Researcher: An exposed arginine stands out at this site, because an aspartate in the nanobody's third loop pairs with it. The target is an HNH endonuclease from Nocardia, possibly only one domain of it. Numbering runs sequentially along each chain as shown.
Target: MSTDRDRVAEVLSRIDAANARIERTGELGEQVGGGRAPSRSATFKCASADLHIATQARNQLLIDMVGDAESVPAELAAQLRMTGRHAASVLQIARTGTEQLQRHTFGFITTK
Starting nanobody: EVQLVESGGGLVQAGGSLRLSCVASGITLRRITMAWYRQPPGNERDWVATIEGYLPFYADSVKGRFTVSRDNAKNTLYLQMNSLEPEDTATYYCWDEDNDIWGQGTLVTVSS

In silico complex, binder last:
Amino acid sequence: MSTDRDRVAEVLSRIDAANARIERTGELGEQVGGGRAPSRSATFKCASADLHIATQARNQLLIDMVGDAESVPAELAAQLRMTGRHAASVLQIARTGTEQLQRHTFGFITTK
Amino acid sequence: EVQLVESGGGLVQAGGSLRLSCVASGITLRRITMAWYRQPPGNERDWVATIEGYLPFYADSVKGRFTVSRDNAKNTLYLQMNSLEPEDTATYYCWDEDNDIWGQGTLVTVSS
Repeated sequence: MSTDRDRVAEVLSRIDAANARIERTGELGEQVGGGRAPSRSATFKCASADLHIATQARNQLLIDMVGDAESVPAELAAQLRMTGRHAASVLQIARTGTEQLQRHTFGFITTK
Repeated sequence: EVQLVESGGGLVQAGGSLRLSCVASGITLRRITMAWYRQPPGNERDWVATIEGYLPFYADSVKGRFTVSRDNAKNTLYLQMNSLEPEDTATYYCWDEDNDIWGQGTLVTVSS
């Protein structure tokens, strides 16, 4: 079977690749004072969408690996590069979050 | 030590606008995931918006009216709120998702 290490490494690699693409656009370093909405260039939008999808995949893997446990094991959170509380918040969304927040966090409704 | 401090709340008439700020200290906000939540009086805390890197996401109830942005030079997250309605009355909190740190909240009251 595919190991949990392999699944974790794959999702984290996707997150790293998306972040690297965003960095190469230069749009993160061109912030002007006063705070502005992010750039809408096609390259930035594609890389940002990839980041979102990869983040959803990390969250999906978290709930798959935690199963029915009441809490996220510290080792699992660390493997996914999440704090224990961050991982706990994601698990809580999966179990009792609104459908809208579940759709954002996982890409699907987790309570149905 | 990481701290988030919200400001900009106040009393405003329906149809009005406010801009909330969330200033971070002890951490650089570059590319971290930040969110705005709100807690209406007597109700549970509701998700409002998330910014992942520079990619914004919004709850349906605020889409088109609210804009989240960040200014990395000032280490600040913003929430621009336009076309405010009485149901937007709440204490607004910023959340550093990656480190699981909440601000103290800033009260927004929208009168009819």
What holds the two together at the outset?

Modeller: The binder's Asp100 forms a salt bridge with that arginine, the target's Arg85. Nearby, the binder's Glu97 hydrogen-bonds to the target's His86. In the second loop, the binder's Glu52 hydrogen-bonds to the target's His52, while its Tyr54 rests against Leu28, Pro38 and Phe44 of the target, and its Phe57 sits against His52 and His104. In the first loop, the binder's Arg31 pairs with the target's Glu23. All of this, poses and binding effects alike, is calculated; none of it is measured.

Researcher: The first variant carries Glu52Ile and Tyr58Ala. Is the pair bad news for binding?

Modeller: No, it's good news: binding is predicted to be far stronger, and both substitutions enter the working design. Glu52 had a hydrogen bond to the target's His52. Ile52 instead lies against the target's Ser48, Leu51 and His52. Tyr58 had only a marginal contact with the target's Gln100, and Ala58 has none that lasts. The pose also shifts: the binder's Arg30 and Ile32 now reach the target's Asn19, and Ile32 also meets Ile22, while Arg31 loses its salt bridge and Glu97 its hydrogen bonds to His86. A greasy side chain probably suits Leu51 better than a charged one, though the pair doesn't isolate that effect.

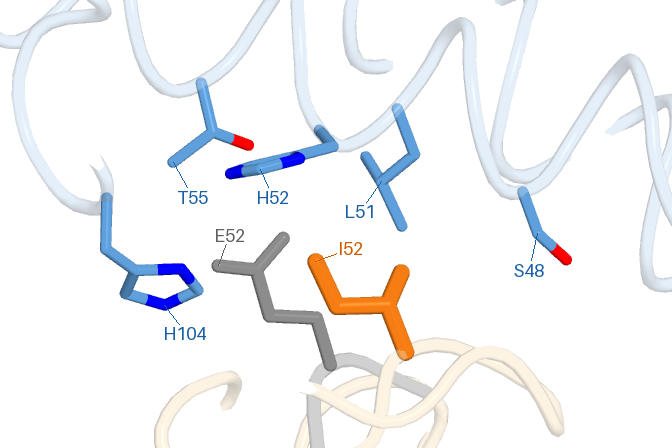
Close-up of Glu52Ile, with the old side chain in gray, the new one in orange and the target's Ser48, Leu51, His52, Thr55 and His104 in blue. Here and below, any dashes link polar atoms that lie close in one sampled model; the text follows the consensus of the predictions, so the two can differ.

Researcher: Up, down or flat: predicted binding after Ile32Leu with Tyr54Leu?

Modeller: Down, and by a large margin in the predictions, so the working design stands. Ile32 touched the target's Asn19, Ile22 and Leu51; Leu32 keeps no steady contact. Tyr54 lay against the target's Leu28, Arg40 and Phe44 and hydrogen-bonded to Arg40. Leu54 keeps Phe44 and gains a hydrogen bond from its backbone to Ser48. The pose moves again, and Arg31 recovers its salt bridge with the target's Glu23, which evidently doesn't compensate. Losing the first-loop packing at position 32 is a plausible cost, but the two substitutions can't be separated.

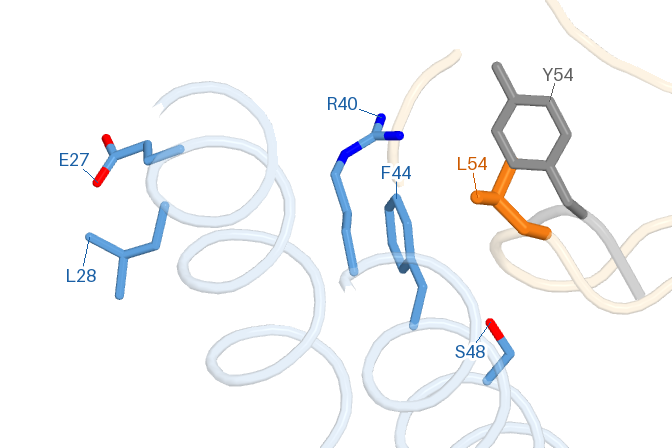
Close-up of Tyr54Leu with the target's Glu27, Leu28, Arg40, Phe44 and Ser48.

Researcher: Evaluate the effect of Ile52Asn and Asp100Gln on the affinity of the binder for the target.

Modeller: Predicted affinity decreases sharply, and neither substitution is kept. Ile52 had been resting on the target's Ser48, Leu51 and His52. Asp100 had its salt bridge with Arg85, a backbone hydrogen bond to the same residue, and a hydrogen bond to Thr83. The model finds no dependable placement for the variant, so its new contacts can't be described. One likely factor is that glutamine, being neutral, can't form a salt bridge with Arg85.

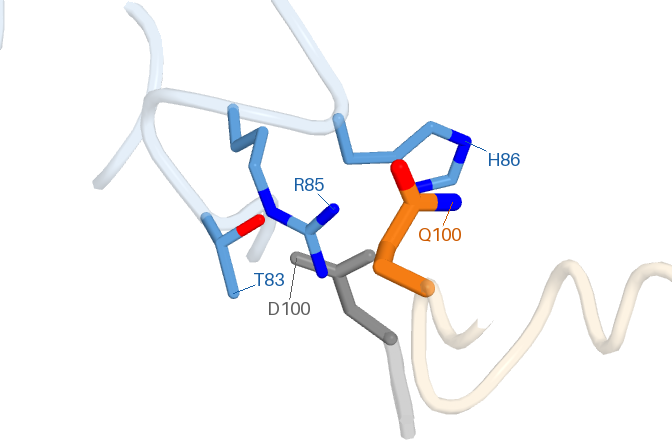
Close-up of Asp100Gln with the target's Thr83, Arg85 and His86.

Researcher: Is Tyr54His together with Glu97Phe bad news for binding?

Modeller: Yes, it's bad news: predicted binding is far weaker, and the working design is unchanged. Tyr54 was packed among the target's Leu28, Arg40 and Phe44, with a hydrogen bond to Arg40, and Glu97 lay against His86. Again no reliable pose emerges. Phenylalanine removes a negative charge beside the target's His86, which may hurt, but His54 could be equally responsible.

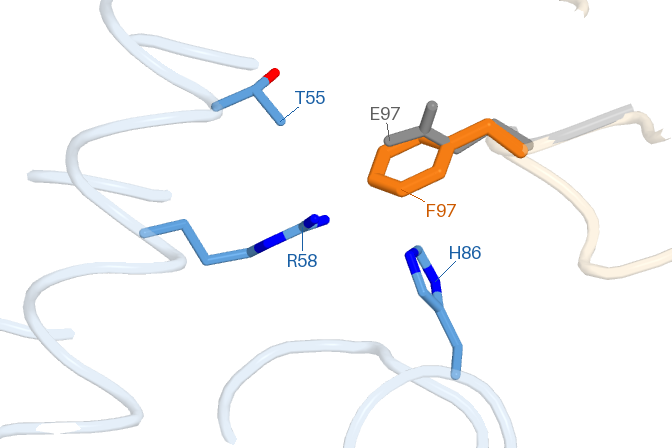
Close-up of Glu97Phe, laid onto the earlier design's pose, with the target's Thr55, Arg58 and His86.

Researcher: Up, down or flat: predicted binding after Leu55Ile with Asp100Gln?

Modeller: Down, with a large predicted loss; nothing is carried forward. Leu55 sat against the target's Ala49, and Asp100 held Thr83 and Arg85 as before. The variant has no trustworthy pose. Leucine and isoleucine are alike in size and greasiness, so the lost charge at position 100 looks the likelier cause, although this pair doesn't prove it.

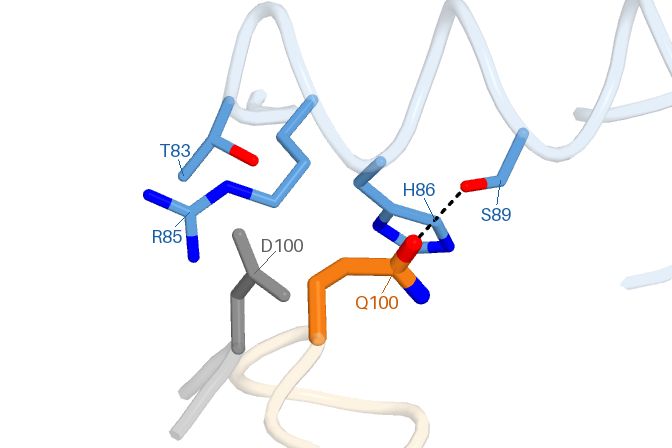
Close-up of Asp100Gln with the target's Thr83, Arg85, His86 and Ser89.

Researcher: Evaluate the effect of Ile32Tyr and Phe57Trp on affinity.

Modeller: Predicted affinity decreases greatly, and the working design stays as it was. Yet Tyr32 meets the same target residues as Ile32 did, Asn19, Ile22 and Leu51, and Trp57 meets the same two as Phe57, His52 and His104. The visible loss is elsewhere: the binder's Tyr54 gives up its contact and hydrogen bond with the target's Arg40. That hardly accounts for so large a drop. Both new side chains are bulkier, so crowding is a possibility.

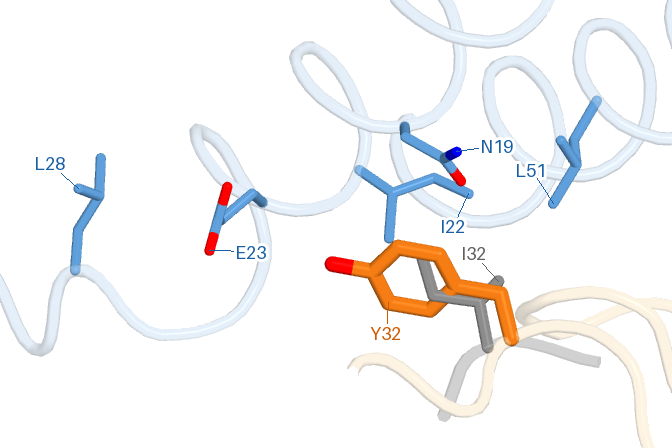
Close-up of Ile32Tyr with the target's Asn19, Ile22, Glu23, Leu28 and Leu51.

Researcher: The next variant has Leu29Ser and Ala58Tyr, the latter restoring the starting tyrosine. Is it bad news for binding?

Modeller: No, it's good news: binding is predicted to be stronger, and both substitutions join the working design. Neither position has a steady contact with the target before or after. The one recorded gain is a hydrogen bond from the binder's Thr50 to the target's His104. The contacts don't show how either substitution would produce it, so the reason stays open.

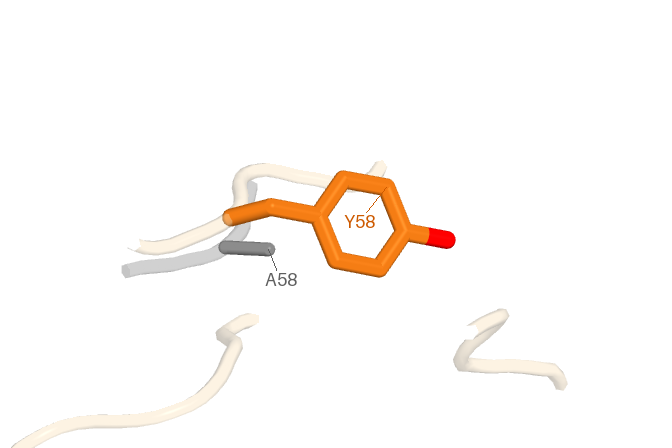
Close-up of Ala58Tyr, with no target residue near enough to be drawn.

Researcher: Up, down or flat: predicted binding after Gly53Tyr with Phe57His?

Modeller: Down, and strongly so in the predictions; the working design holds. Gly53 only grazed the target's Leu28, Phe44 and Ser48, while Phe57 lay against His52 and His104. The variant can't be placed with any assurance. Tyrosine is far larger than glycine, so it may not fit so close to the target, though His57 may contribute too.

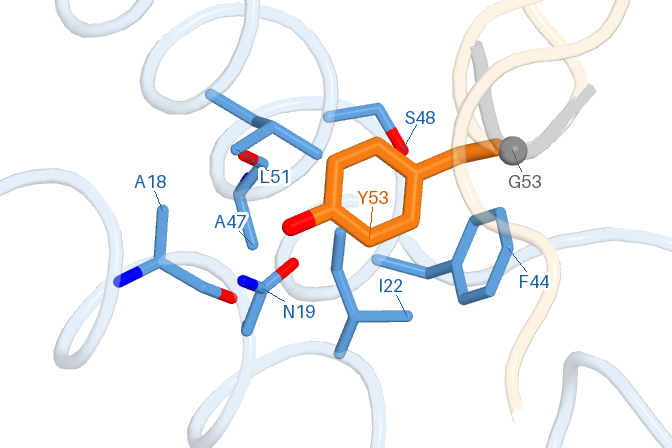
Close-up of Gly53Tyr, laid onto the earlier design's pose, with the target's Ala18, Asn19, Ile22, Phe44, Ala47, Ser48 and Leu51.

Researcher: Evaluate the effect of Arg31Ile and Asp100Glu on affinity. The second keeps the negative charge.

Modeller: Predicted affinity still decreases by a wide margin, and neither substitution is adopted. Arg31 had only a slight contact with the target's Leu28. Asp100 had its full set of bonds to Thr83 and Arg85. No firm pose is available for the variant. Glutamate is longer than aspartate, so charge without the right size may not be enough at position 100, but Ile31 clouds that reading.

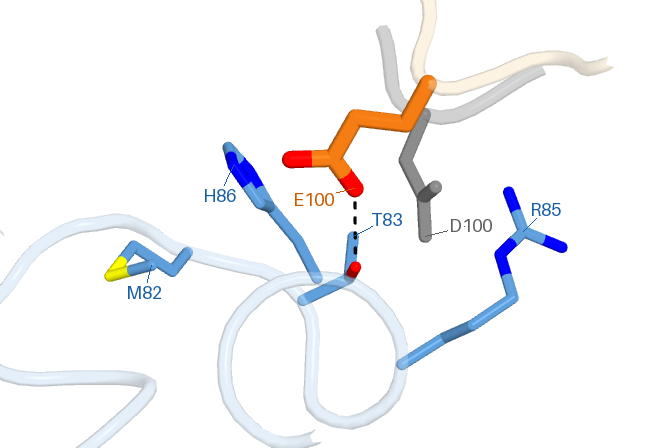
Close-up of Asp100Glu with the target's Met82, Thr83, Arg85 and His86.

Researcher: Is Ile32Thr with Glu97Thr bad news for binding?

Modeller: Yes, it's bad news: binding is predicted to be weaker, though the drop is less severe than a collapse, and the working design remains. Thr32 gains a hydrogen bond to the target's Asn19 and still touches Ile22, Leu28 and Leu51. Thr97 keeps only a trace of Glu97's contact with His86. The side chain of the binder's Tyr54 also loses a hydrogen bond to the backbone of the target's Leu28. Threonine is smaller and uncharged compared with glutamate, which may explain the weaker hold on His86.

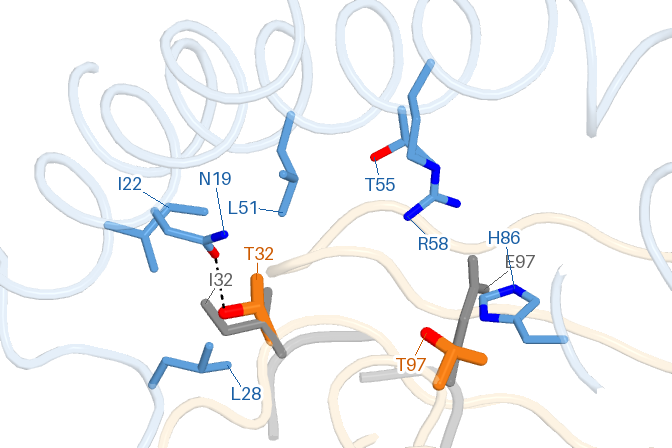
Close-up of Ile32Thr and Glu97Thr with the target's Asn19, Ile22, Leu28, Leu51, Thr55, Arg58 and His86.

Researcher: Up, down or flat: predicted binding after Thr50Ser with Phe57Thr?

Modeller: Down, by a large predicted margin; both substitutions are dropped. Thr50 hydrogen-bonded to the target's His104 and lay against it, and Phe57 covered His52 and His104. The model settles on no credible pose. Threonine lacks phenylalanine's broad aromatic ring, so lost cover over the two histidines is a reasonable suspicion, with Ser50 not excluded.

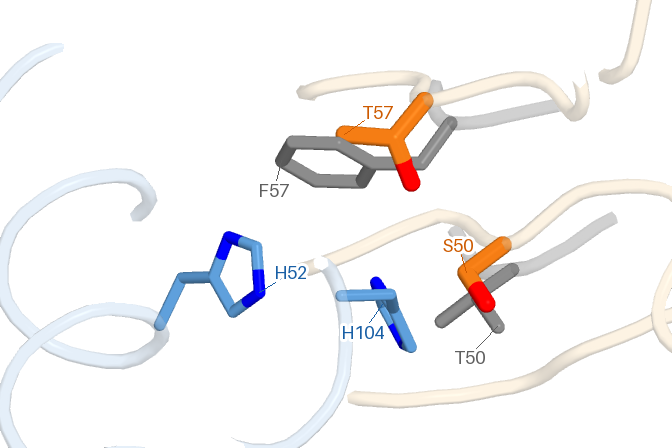
Close-up of Phe57Thr and Thr50Ser with the target's His52 and His104.

Researcher: Evaluate the effect of Ala59Asp and Asp100Gly on affinity.

Modeller: Predicted affinity decreases heavily, so the working design is kept. Ala59 had a faint contact with the target's Gln100, and Asp100 was bonded to Thr83 and Arg85. The variant's pose is too uncertain to read. Glycine has no side chain to pair with Arg85, a probable cost, though Asp59 arrives at the same time.

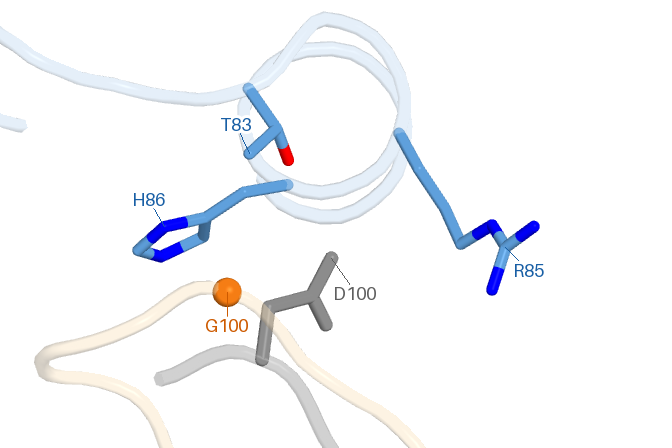
Close-up of Asp100Gly with the target's Thr83, Arg85 and His86.

Researcher: Is Thr33Ile with Tyr54Val bad news for binding?

Modeller: No, it's good news: binding is predicted to be stronger, and both substitutions are carried forward. Thr33 scarcely met the target's Leu51; Ile33 rests on it. Tyr54 gives up Leu28 and its side-chain hydrogen bonds, while Val54 touches the target's Val32, Arg40, Phe44 and Lys45, and its backbone bonds to Ser48. Around it, the binder's Ile51 reaches Val32, Ser69 reaches Gly33, and Arg70 forms a backbone-to-backbone hydrogen bond with Val32. Thr50's hydrogen bond to His104 is lost. Greasier side chains probably suit Leu51 and Val32, but the credit can't be divided.

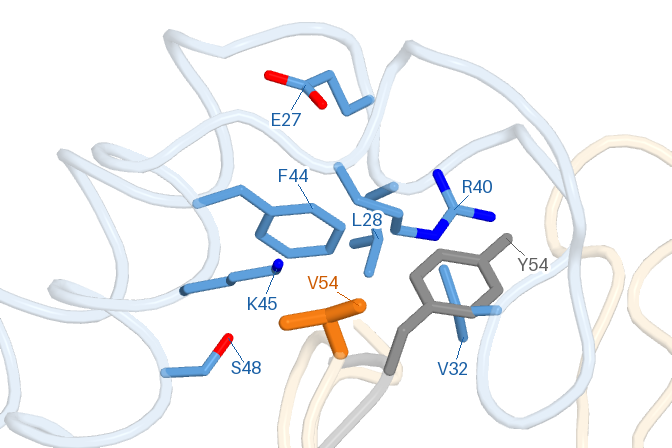
Close-up of Tyr54Val with the target's Glu27, Leu28, Val32, Arg40, Phe44, Lys45 and Ser48.

Researcher: Up, down or flat: predicted binding after Ile33Thr, which reverses a recent substitution, with Gly53Arg?

Modeller: Down, with a large predicted loss, and the working design is untouched. Ile33 had its contact with the target's Leu51, and Gly53 lightly met Leu28, Val32, Phe44 and Ser48. There is no pose worth interpreting. Earlier working designs carried Thr33, so the bulky, charged Arg53 is the stronger suspect, but only a suspect.

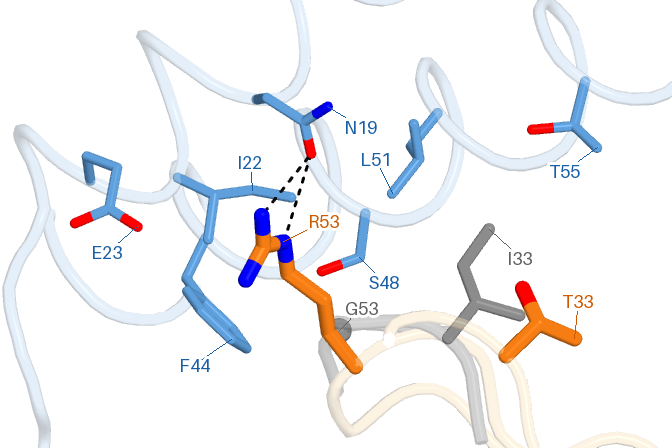
Close-up of Gly53Arg and Ile33Thr with the target's Asn19, Ile22, Glu23, Phe44, Ser48, Leu51 and Thr55.

Researcher: Evaluate the effect of Ile33Leu and Thr50Ile on affinity.

Modeller: Predicted affinity decreases markedly, and neither substitution stays. Ile33 touched the target's Leu51 and Thr50 touched His104. The variant lacks a dependable pose, and these modest contacts don't explain so large a fall.

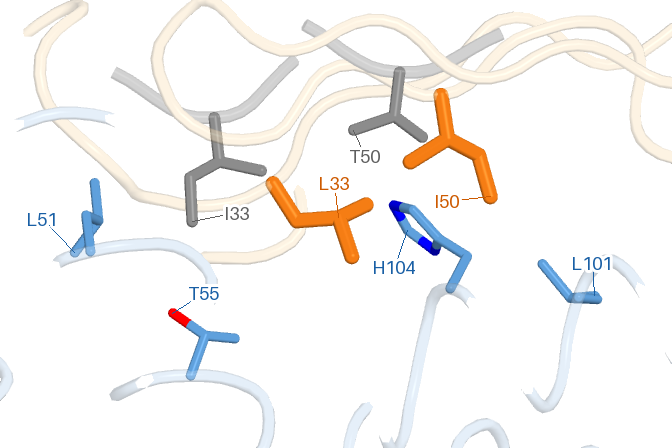
Close-up of Ile33Leu and Thr50Ile with the target's Leu51, Thr55, Leu101 and His104.

Researcher: Is Ile32Asp with Asp100Ser bad news for binding?

Modeller: Yes, it's bad news: predicted binding is far weaker, and the working design stands. Ile32 was nestled against the target's Asn19, Ile22, Leu28 and Leu51, and Asp100 held Thr83 and Arg85. No sound pose comes out. Asp32 would put a charge among greasy residues while Ser100 removes one opposite Arg85; either could be costly.

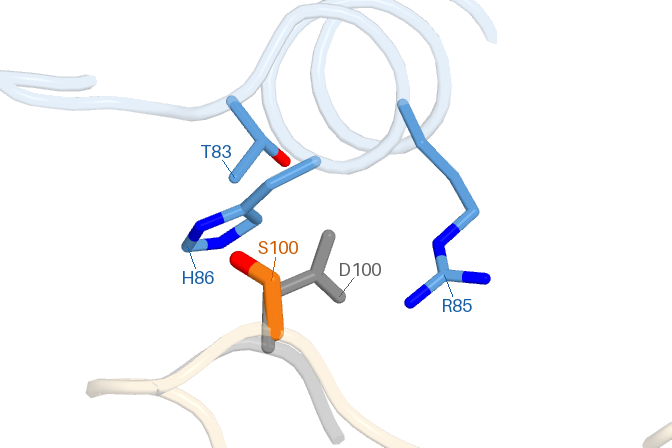
Close-up of Asp100Ser, laid onto the earlier design's pose, with the target's Thr83, Arg85 and His86.

Researcher: Which design finishes as the best, and how does it differ from the start?

Modeller: It is the one reached with Thr33Ile and Tyr54Val. Against the start it carries Leu29Ser, Thr33Ile, Glu52Ile and Tyr54Val, and its binding is predicted to be far stronger.
Final nanobody: EVQLVESGGGLVQAGGSLRLSCVASGITSRRIIMAWYRQPPGNERDWVATIIGVLPFYADSVKGRFTVSRDNAKNTLYLQMNSLEPEDTATYYCWDEDNDIWGQGTLVTVSS

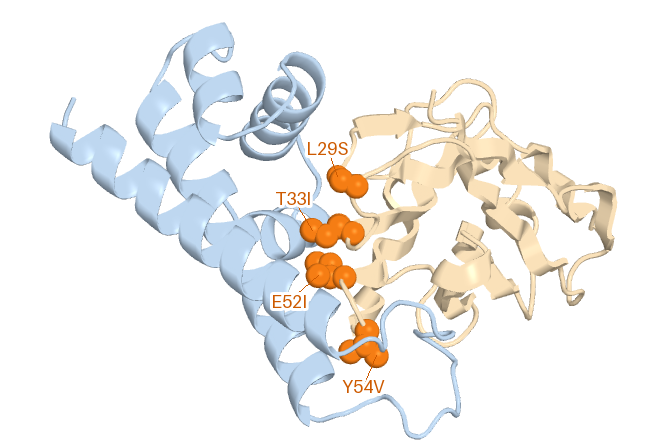
The whole final complex, with the target in pale blue, the binder in pale orange and the side chains that differ from the start as orange spheres.

Researcher: What does this target want from a binder?

Modeller: The predictions favor a short acid at binder position 100, facing the target's Arg85 and Thr83. Gln, Gly, Ser and even Glu all accompany large losses there, though always beside a second substitution. They also favor Glu97, near the target's His86 and Arg58, over Phe or Thr.

The middle of the site wants compact, greasy side chains: Ile32, Ile33 and Ile52 around the target's Leu51, and Val54 by Val32 and Phe44. Greasiness alone isn't enough, since the variants with Leu32, Leu33 or Leu54 fare badly. Phe57 suits the target's His52 and His104; Trp, His and Thr all appear in losing pairs. Thr50 and Leu55 are also best left alone on present evidence.

Avoid bulk at Gly53, where Tyr and Arg both coincide with large losses, and avoid charge at positions 32 and 52. Position 58 gives no clear lesson, since Ala and Tyr each arrive in an improved pair. Because every variant changes two residues, these are preferences to test singly, and whether any of these designs really binds is unknown.